# Fitting a minibinder to an RNA 2',3'-cyclic phosphodiesterase

This site mixes aromatic and aliphatic patches with charged side chains, many of them arginines, so a binder must cover nonpolar surface without stranding the charges around it. The target is the RNA 2',3'-cyclic phosphodiesterase of a Candidatus Woesearchaeota archaeon, and the binder is a helical protein of 64 residues.

Target sequence: MRLFIAIDFDELKDYFIEVQKLLPFNARLSLTKTFHLTLKFLGEVQPNDVEKIIDILKNIKLSHFTVFLDSIGIFPTENYIRVVWIGLKPEDKIVELQKQIDESLKQFFKKERDFKAHITIARVKYPEDKKSFVEQIKRIKVESKKIVVKNFRMVKSTLSIEGHVYEDLAVFNS

Starting binder: IDWEELGAKYDGIYDNLDEYLLKYEDDEELQKYLQIVEEFLADANFDAEFFDAAKKAKEIIEAQ

Here is the predicted structure of the unmutated complex.
């Protein structure tokens, strides 16, 4: 099974779609249809290990915390543009949760080294004018929409003829 | 990581990802690697698994 650990942000889906409409018209984009913050990729997980991972993650204590949408950005660099994302503020509680997940699963998976809390809204096929694309992205103002983080999820990703299908295998709410 | 060098090596995979996912829907091995590439691109999480999957996807496509 292909698994990942994430926070769901689809409650703000309509706003993310509004932001996607502001993206540069002359760029080749693949727009995301569902919105999440990935805390950890698990990759290929054997069925026998799934319940072990769930049992470990159940021990993580999650107090509810508030975040706000922050700014729009690009990855990996302004000279090599592949992803447009929306950031979150404050990041500290998200980073603390991610570190707890990494530490709790260290017997199964390596730790994330350069974790950045973000919500991907588009993939970018090579733009002809990188500088113009970056300048247009930087002009987009993101409203500080409020989200209360109440849980995180272990998600199974499968590929079908209709695209990616996501299935929540577990929800962790403390 | 030198993204300009690594990007040039696998740009064909990244730029055509949606087309390859559809075109090769019956190739289970290729679908696995393309799914890994798509997952990591969507979250901008570029690590050794991502580059290995991009390399393997490219090798399978070029062997067609």
């Amino acid at each position: 099974m292909r698994l990942f650990i994430a926070i769901d942000f689809d409650e703000l889906k309509d706003y993310f779609i509004e932001v996607q409409k502001l993206l540069p018209f002359n760029a080749r984009l693949s727009l995301t249809k569902t919105f999440h913050l990935t805390l950890k990729f698990l990759g290929e997980v054997q069925p026998n290990d799934v319940e072990k991972i769930i049992d470990i993650l159940k021990n993580i204590k999650l107090s509810h915390f508030t975040v706000f949408l922050d700014s729009i950005g690009i990855f990996p660099t302004e000279n090599y543009i592949r992803v447009v994302w929306i950031g979150l503020k404050p990041e500290d509680k998200i980073v603390e949760l991610q570190k707890q997940i990494d530490e709790s699963l260290k017997q199964f998976f390596k730790k994330e080294r350069d974790f950045k809390a973000h919500i991907t809204i588009a993939r970018v096929k090579y733009p002809e004018d990188k500088k113009s694309f970056v300048e247009q992205i930087k002009r987009i103002k993101v409203e500080s929409k409020k989200i209360v983080v109440k849980n995180f999820r272990m998600v199974k990703s499968t590929l079908s003829i209709e695209g990616h299908v996501y299935e929540d295998l577990a929800v962790f709410n403390s | 990581i030198d993204w300009e060098e690594l990007g040039a090596k696998y740009d064909g995979i990244y730029d055509n990802l949606d087309e390859y996912l559809l075109k090769y829907e019956d190739d289970e091995e290729l679908q696995k690697y393309l799914q890994i590439v798509e997952e990591f691109l969507a979250d901008a999480n570029f690590d050794a698994e991502f580059f290995d999957a991009a390399k393997k996807a490219k090798e399978i496509i070029e062997a067609q």

All structures and outcomes here come from computational prediction rather than measurement, and real binding may differ. Each round makes one replacement in the current lead, the best binder so far, and is judged against it.

## The two main helices

What follows from changing tryptophan 3 to tyrosine, early in helix 1?

Result: Predicted binding is improved, and Tyr3 enters the current lead. Both rings rest against target Pro76, Thr77 and Tyr80, so local contacts do not explain the gain. Elsewhere, binder Asp18 trades a salt bridge with target Arg123 for contact with target Leu159.

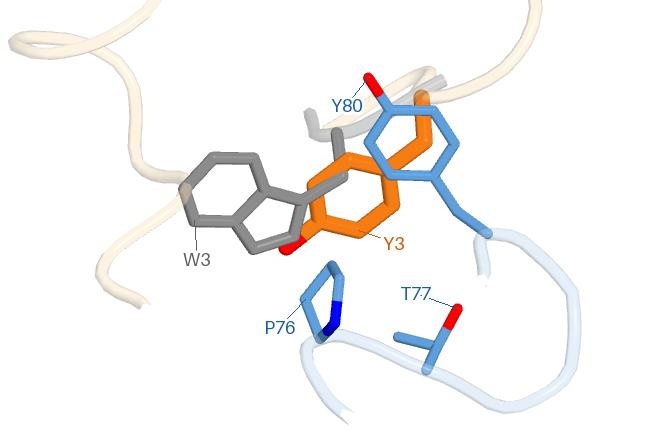
Tryptophan 3 to tyrosine beside target Pro76, Thr77 and Tyr80, with the old side chain gray, the new one orange and target residues blue. Each close-up shows one of several predicted models, with close polar atoms joined by dashes; the text goes by what most predictions agree on, which may be fewer bonds.

In helix 2, what does glutamate 39 to glycine do?

Result: Predicted binding is essentially unchanged, and Glu39 stays. Glycine gives up most of the contact with target Phe41 but removes a negative charge near target Glu112, effects that may cancel.

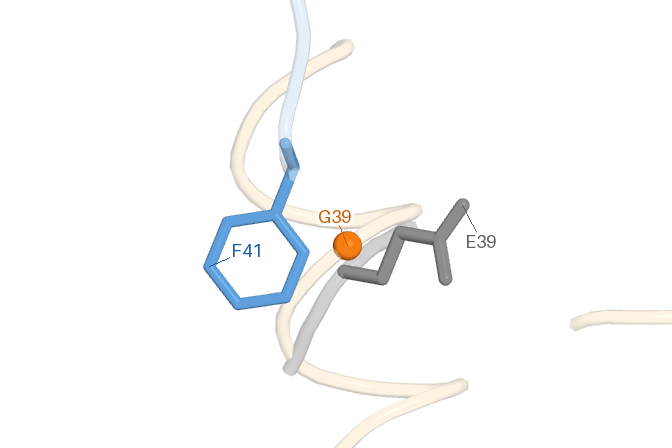
Glutamate 39 to glycine beside target Phe41.

How does aspartate 18 to tyrosine, in helix 1, fare?

Result: The variant is less likely to bind, by the model. Tyrosine still meets target Leu159 and reaches Gly163, but aspartate's hydrogen bond to target His164 disappears. The binder shifts and its Leu22 leaves target Leu159 and Ser160, suggesting that the ring is hard to accommodate.

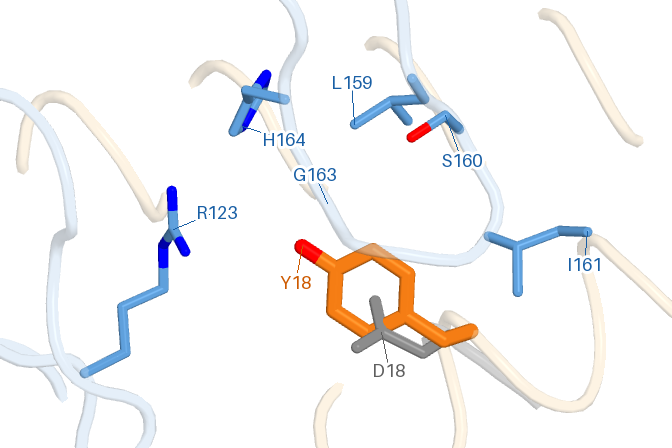
Aspartate 18 to tyrosine near target Leu159, Gly163 and His164, with the old binder overlaid on the new pose.

One turn along, what comes of leucine 21 to glutamate?

Result: A weaker binder is expected. Either side chain touches target Leu159, but the binder moves, and its Asp18 and Leu22 lose contact with that residue. A carboxylate is probably a poor partner for this nonpolar patch.

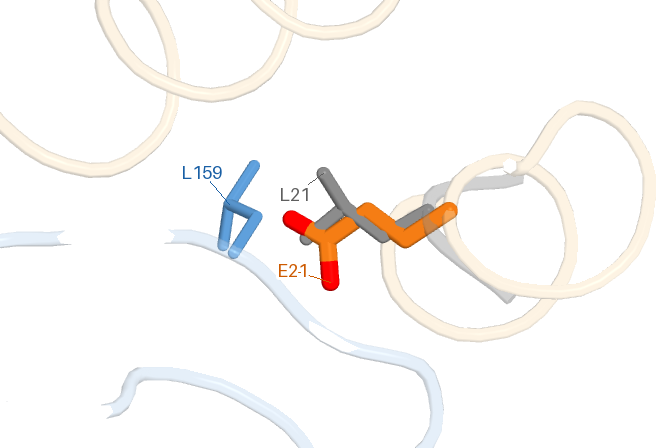
Leucine 21 to glutamate at target Leu159, with the old binder overlaid on the new pose.

## Around target Phe75, Tyr80 and Phe41

In the loop after helix 2, what is the effect of alanine 44 to tyrosine?

Result: Predicted binding is reduced. Alanine touches only target Phe75, whereas tyrosine also reaches Val83, His118 and Thr120, hydrogen bonding to the last. The added contacts do not explain the loss, though fitting in so large a ring may carry a cost.

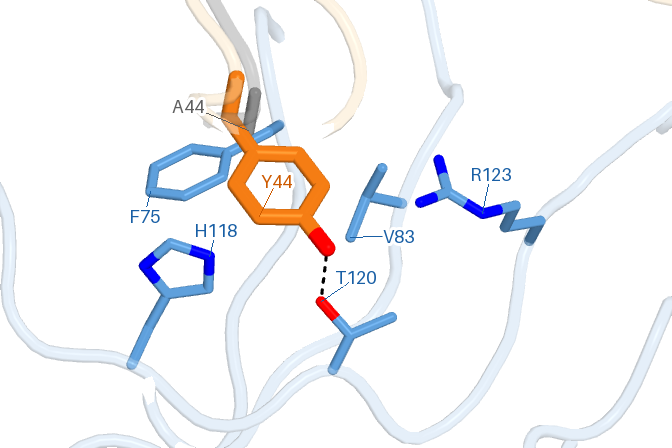
Alanine 44 to tyrosine among target Phe75, Val83, His118 and Thr120.

Back in helix 1, how does tyrosine 3 to valine compare?

Result: It is inferior by the score, so Tyr3 remains. The ring spans target Pro76, Thr77 and Tyr80, while valine reaches only Pro76 and the binder changes position. A broad aromatic face seems to help seat this end of the helix.

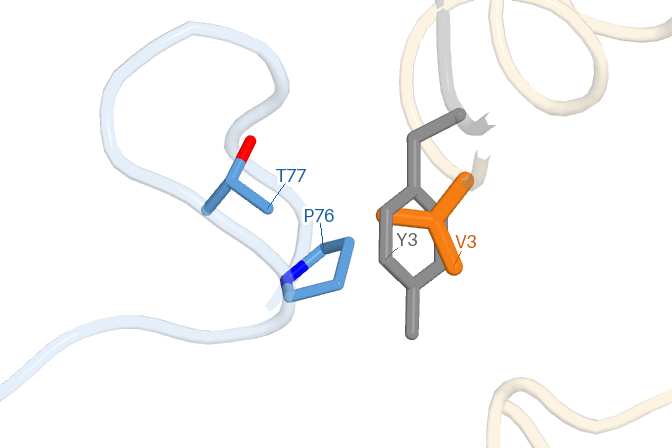
Tyrosine 3 to valine near target Pro76 and Thr77, with the old binder overlaid on the new pose.

What about aspartate 43 to methionine, at the end of helix 2?

Result: This design is expected to be a stronger binder and becomes the current lead. Aspartate holds a negative charge close to target Glu112, whereas methionine nestles against target Thr38, Phe41, Glu112 and Phe115. Relief of repulsion and new nonpolar packing probably both contribute.

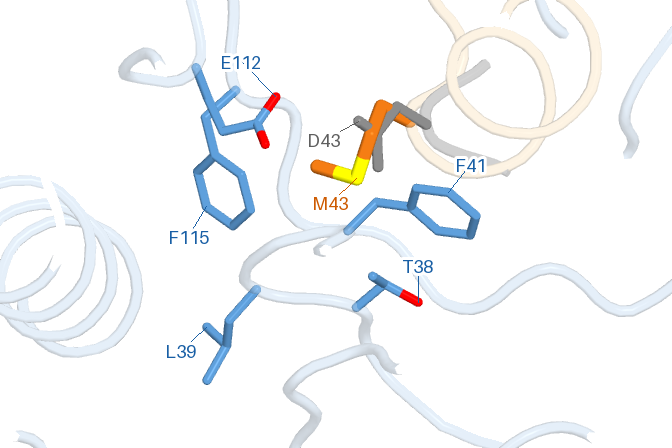
Aspartate 43 to methionine among target Thr38, Phe41, Glu112 and Phe115.

Where does glycine 7 to lysine, in helix 1, leave the design?

Result: By the model, it is far less likely to bind. Lysine lies against target Tyr80, which glycine only grazes, while backbone hydrogen bonds to target Lys116 and Lys125 vanish elsewhere. The size of the drop is not obvious from these contacts, but a long, positive side chain may be unwelcome in the vicinity of target Arg82.

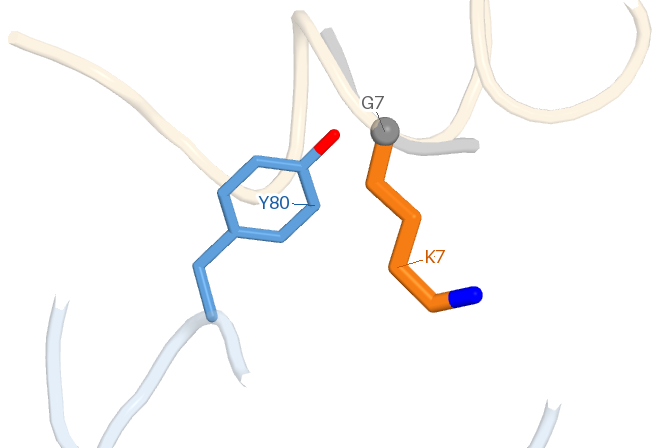
Glycine 7 to lysine beside target Tyr80.

## The binder's loop and the end of helix 2

What happens on changing phenylalanine 46 to aspartate, in the loop?

Result: Predicted binding falls. Phenylalanine fits against target Phe75, Pro76, Arg82 and Val83, whereas aspartate scarcely reaches Phe75. A short, charged side chain apparently cannot cover this largely nonpolar surface.

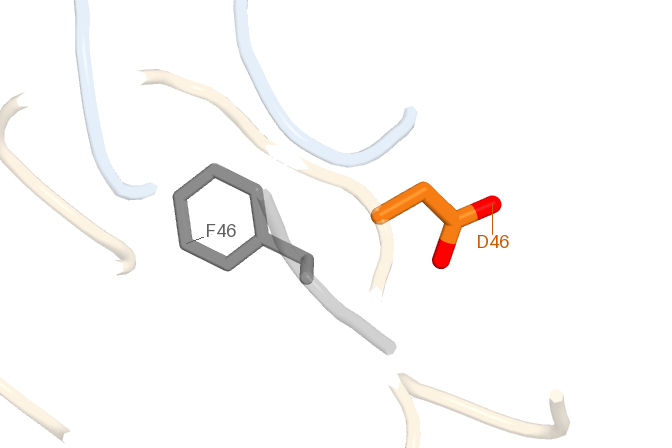
Phenylalanine 46 to aspartate, with the old binder overlaid on the new pose and no target residue drawn.

Does alanine 44 to glycine alter the prediction?

Result: The two designs are about level by the score, and Ala44 stays. Glycine loses most contact with target Phe75 and a backbone hydrogen bond to target Lys116. Binder Ala42 gains one to target His118, perhaps compensating.

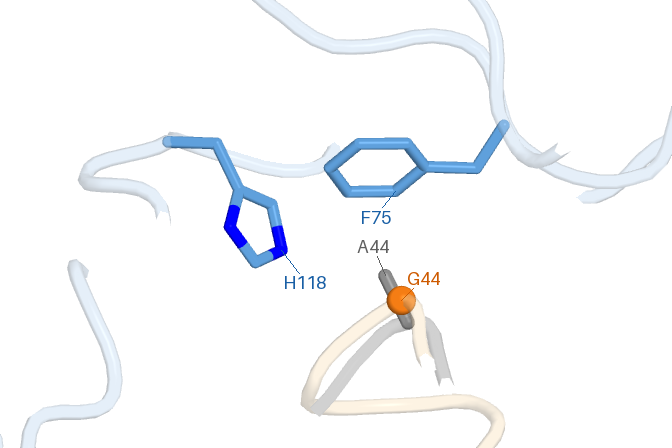
Alanine 44 to glycine near target Phe75 and His118.

In helix 2, what does leucine 41 to isoleucine bring?

Result: Expected binding stays much the same, so Leu41 is retained. Both isomers lean on target Arg123, which suggests that their different branching matters little here.

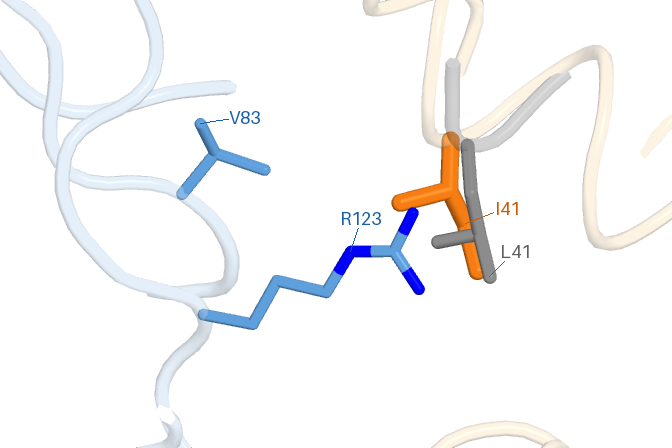
Leucine 41 to isoleucine near target Val83 and Arg123.

How does the design respond to phenylalanine 46 to methionine?

Result: It is expected to bind more weakly. Methionine keeps target Pro76 and adds Tyr80, but loses Phe75, Arg82 and Val83. Nonpolar character alone seems insufficient, and the flat ring probably matters.

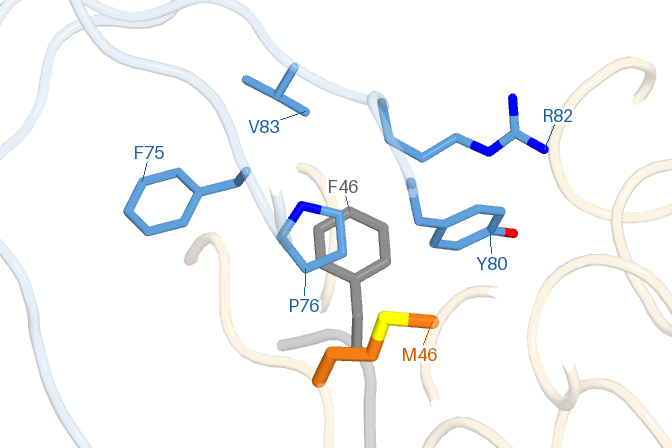
Phenylalanine 46 to methionine near target Phe75, Pro76, Tyr80, Arg82 and Val83.

What is the outcome of phenylalanine 40 to aspartate, in helix 2?

Result: The model makes this variant more likely to bind, and Asp40 is carried forward. The ring hardly meets target Arg113, while aspartate forms a salt bridge with it, plausibly turning an underused position into a charge match. Binder Glu39 also gains a salt bridge with target Arg2.

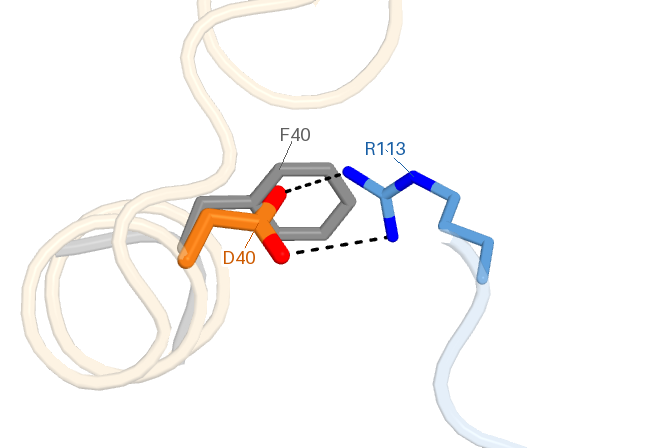
Phenylalanine 40 to aspartate beside target Arg113.

With Asp40 in the binder, what does alanine 44 to glycine do?

Result: The variant is superior by the score, and Gly44 joins the current lead. As before, contact with target Phe75 fades, the bond to target Lys116 goes, and binder Ala42 bonds to target His118. This time Ala42 keeps touching target Phe41, and binder Gln35 gains a hydrogen bond to target Glu44. The cause is uncertain, but a replacement's value can depend on the surrounding sequence.

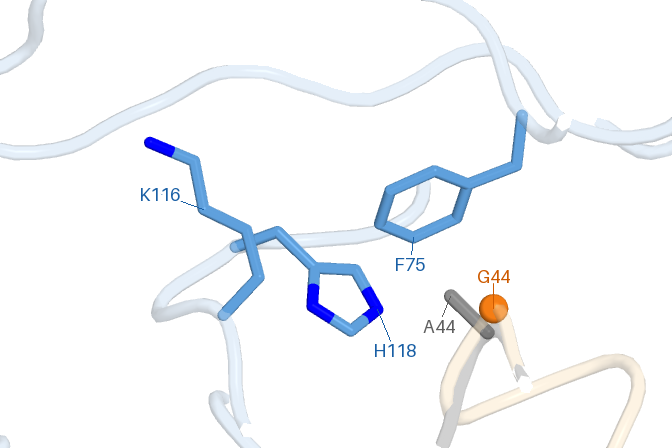
Alanine 44 to glycine near target Phe75, Lys116 and His118.

## Facing target Arg2, Pro76 and Tyr80

How does glutamate 39 to glycine fare in this current lead?

Result: Predicted binding is about unchanged, and Glu39 is kept. Glycine forfeits the salt bridge with target Arg2 and most contact with target Phe41. Binder Glu38 picks up contact with that ring, which may offset the loss.

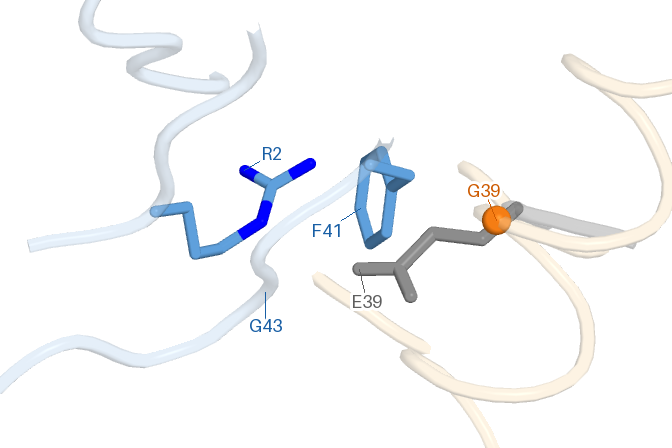
Glutamate 39 to glycine near target Arg2, Phe41 and Gly43.

What follows from glycine 7 to valine?

Result: The design is about as likely to bind, by the model, so Gly7 stays. Valine settles against target Pro76 and Tyr80, but binder Tyr3 loses its hold on Tyr80, possibly an even trade. This tolerance suggests that lysine's penalty comes from its charge or length.

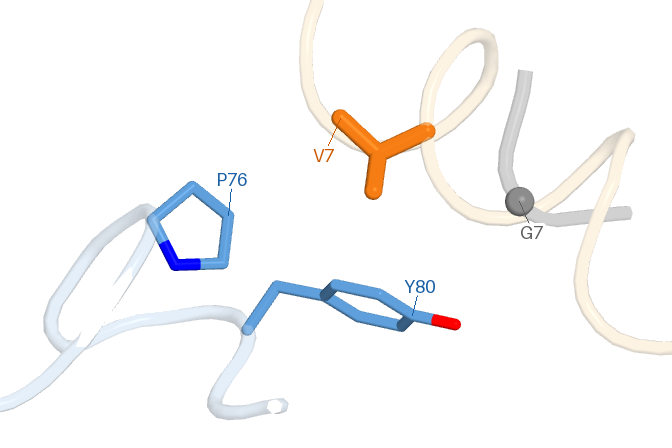
Glycine 7 to valine beside target Pro76 and Tyr80.

In the loop, how does phenylalanine 46 to tryptophan compare?

Result: They are comparable by the score, and Phe46 remains. Tryptophan keeps target Pro76 and Arg82 and exchanges Phe75 for Tyr80. Set beside aspartate and methionine, this points to a preference for an aromatic ring.

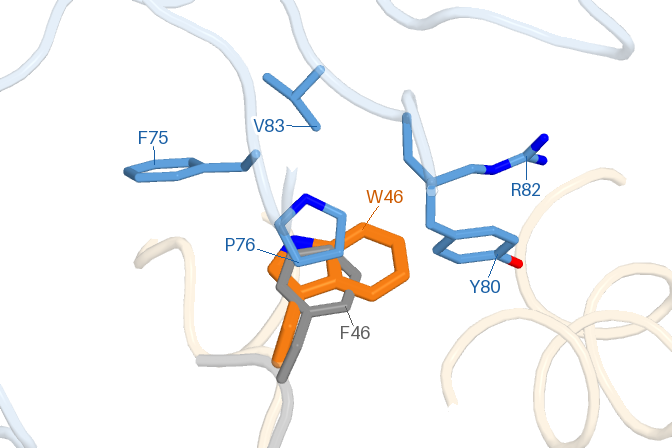
Phenylalanine 46 to tryptophan near target Phe75, Pro76, Tyr80 and Arg82.

## What this target wants from a binder

The best design combines tryptophan 3 to tyrosine, phenylalanine 40 to aspartate, aspartate 43 to methionine and alanine 44 to glycine. Its predicted binding is greatly improved over the start, and its interface is modelled with confidence.

Final binder: IDYEELGAKYDGIYDNLDEYLLKYEDDEELQKYLQIVEEDLAMGNFDAEFFDAAKKAKEIIEAQ

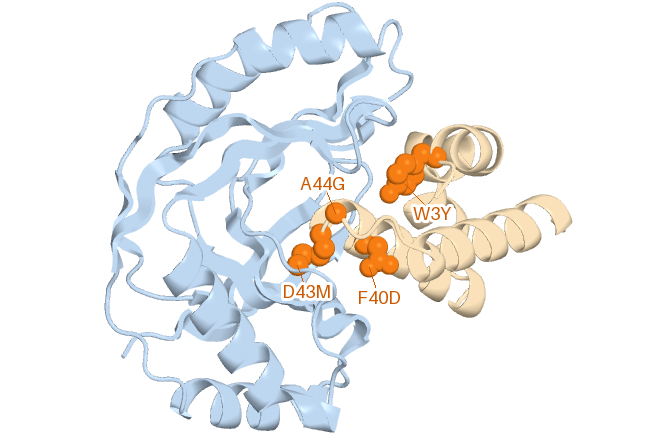
The final complex, with the target pale blue, the binder pale orange and side chains that differ from the start as orange spheres.

The predictions favor aromatic rings at binder positions 3 and 46, around target Pro76: tyrosine at 3, and phenylalanine or tryptophan at 46. They also favor methionine at 43 against target Phe41 and Phe115, aspartate at 40 opposite target Arg113, and a tiny residue at 44, preferably glycine once Asp40 is present. Near target Leu159, they favor keeping binder Asp18 and the nonpolar Leu21. Binder Asp11 and Glu38 pair with target Arg82 and Arg2 respectively, though no round tests them.

In the model, the binder tolerates glycine at 39, isoleucine at 41 and valine at 7. The predictions argue most strongly against lysine at 7, and also against bulky tyrosine at 18 or 44, an acid at 21 or 43, and losing the ring at 3 or 46.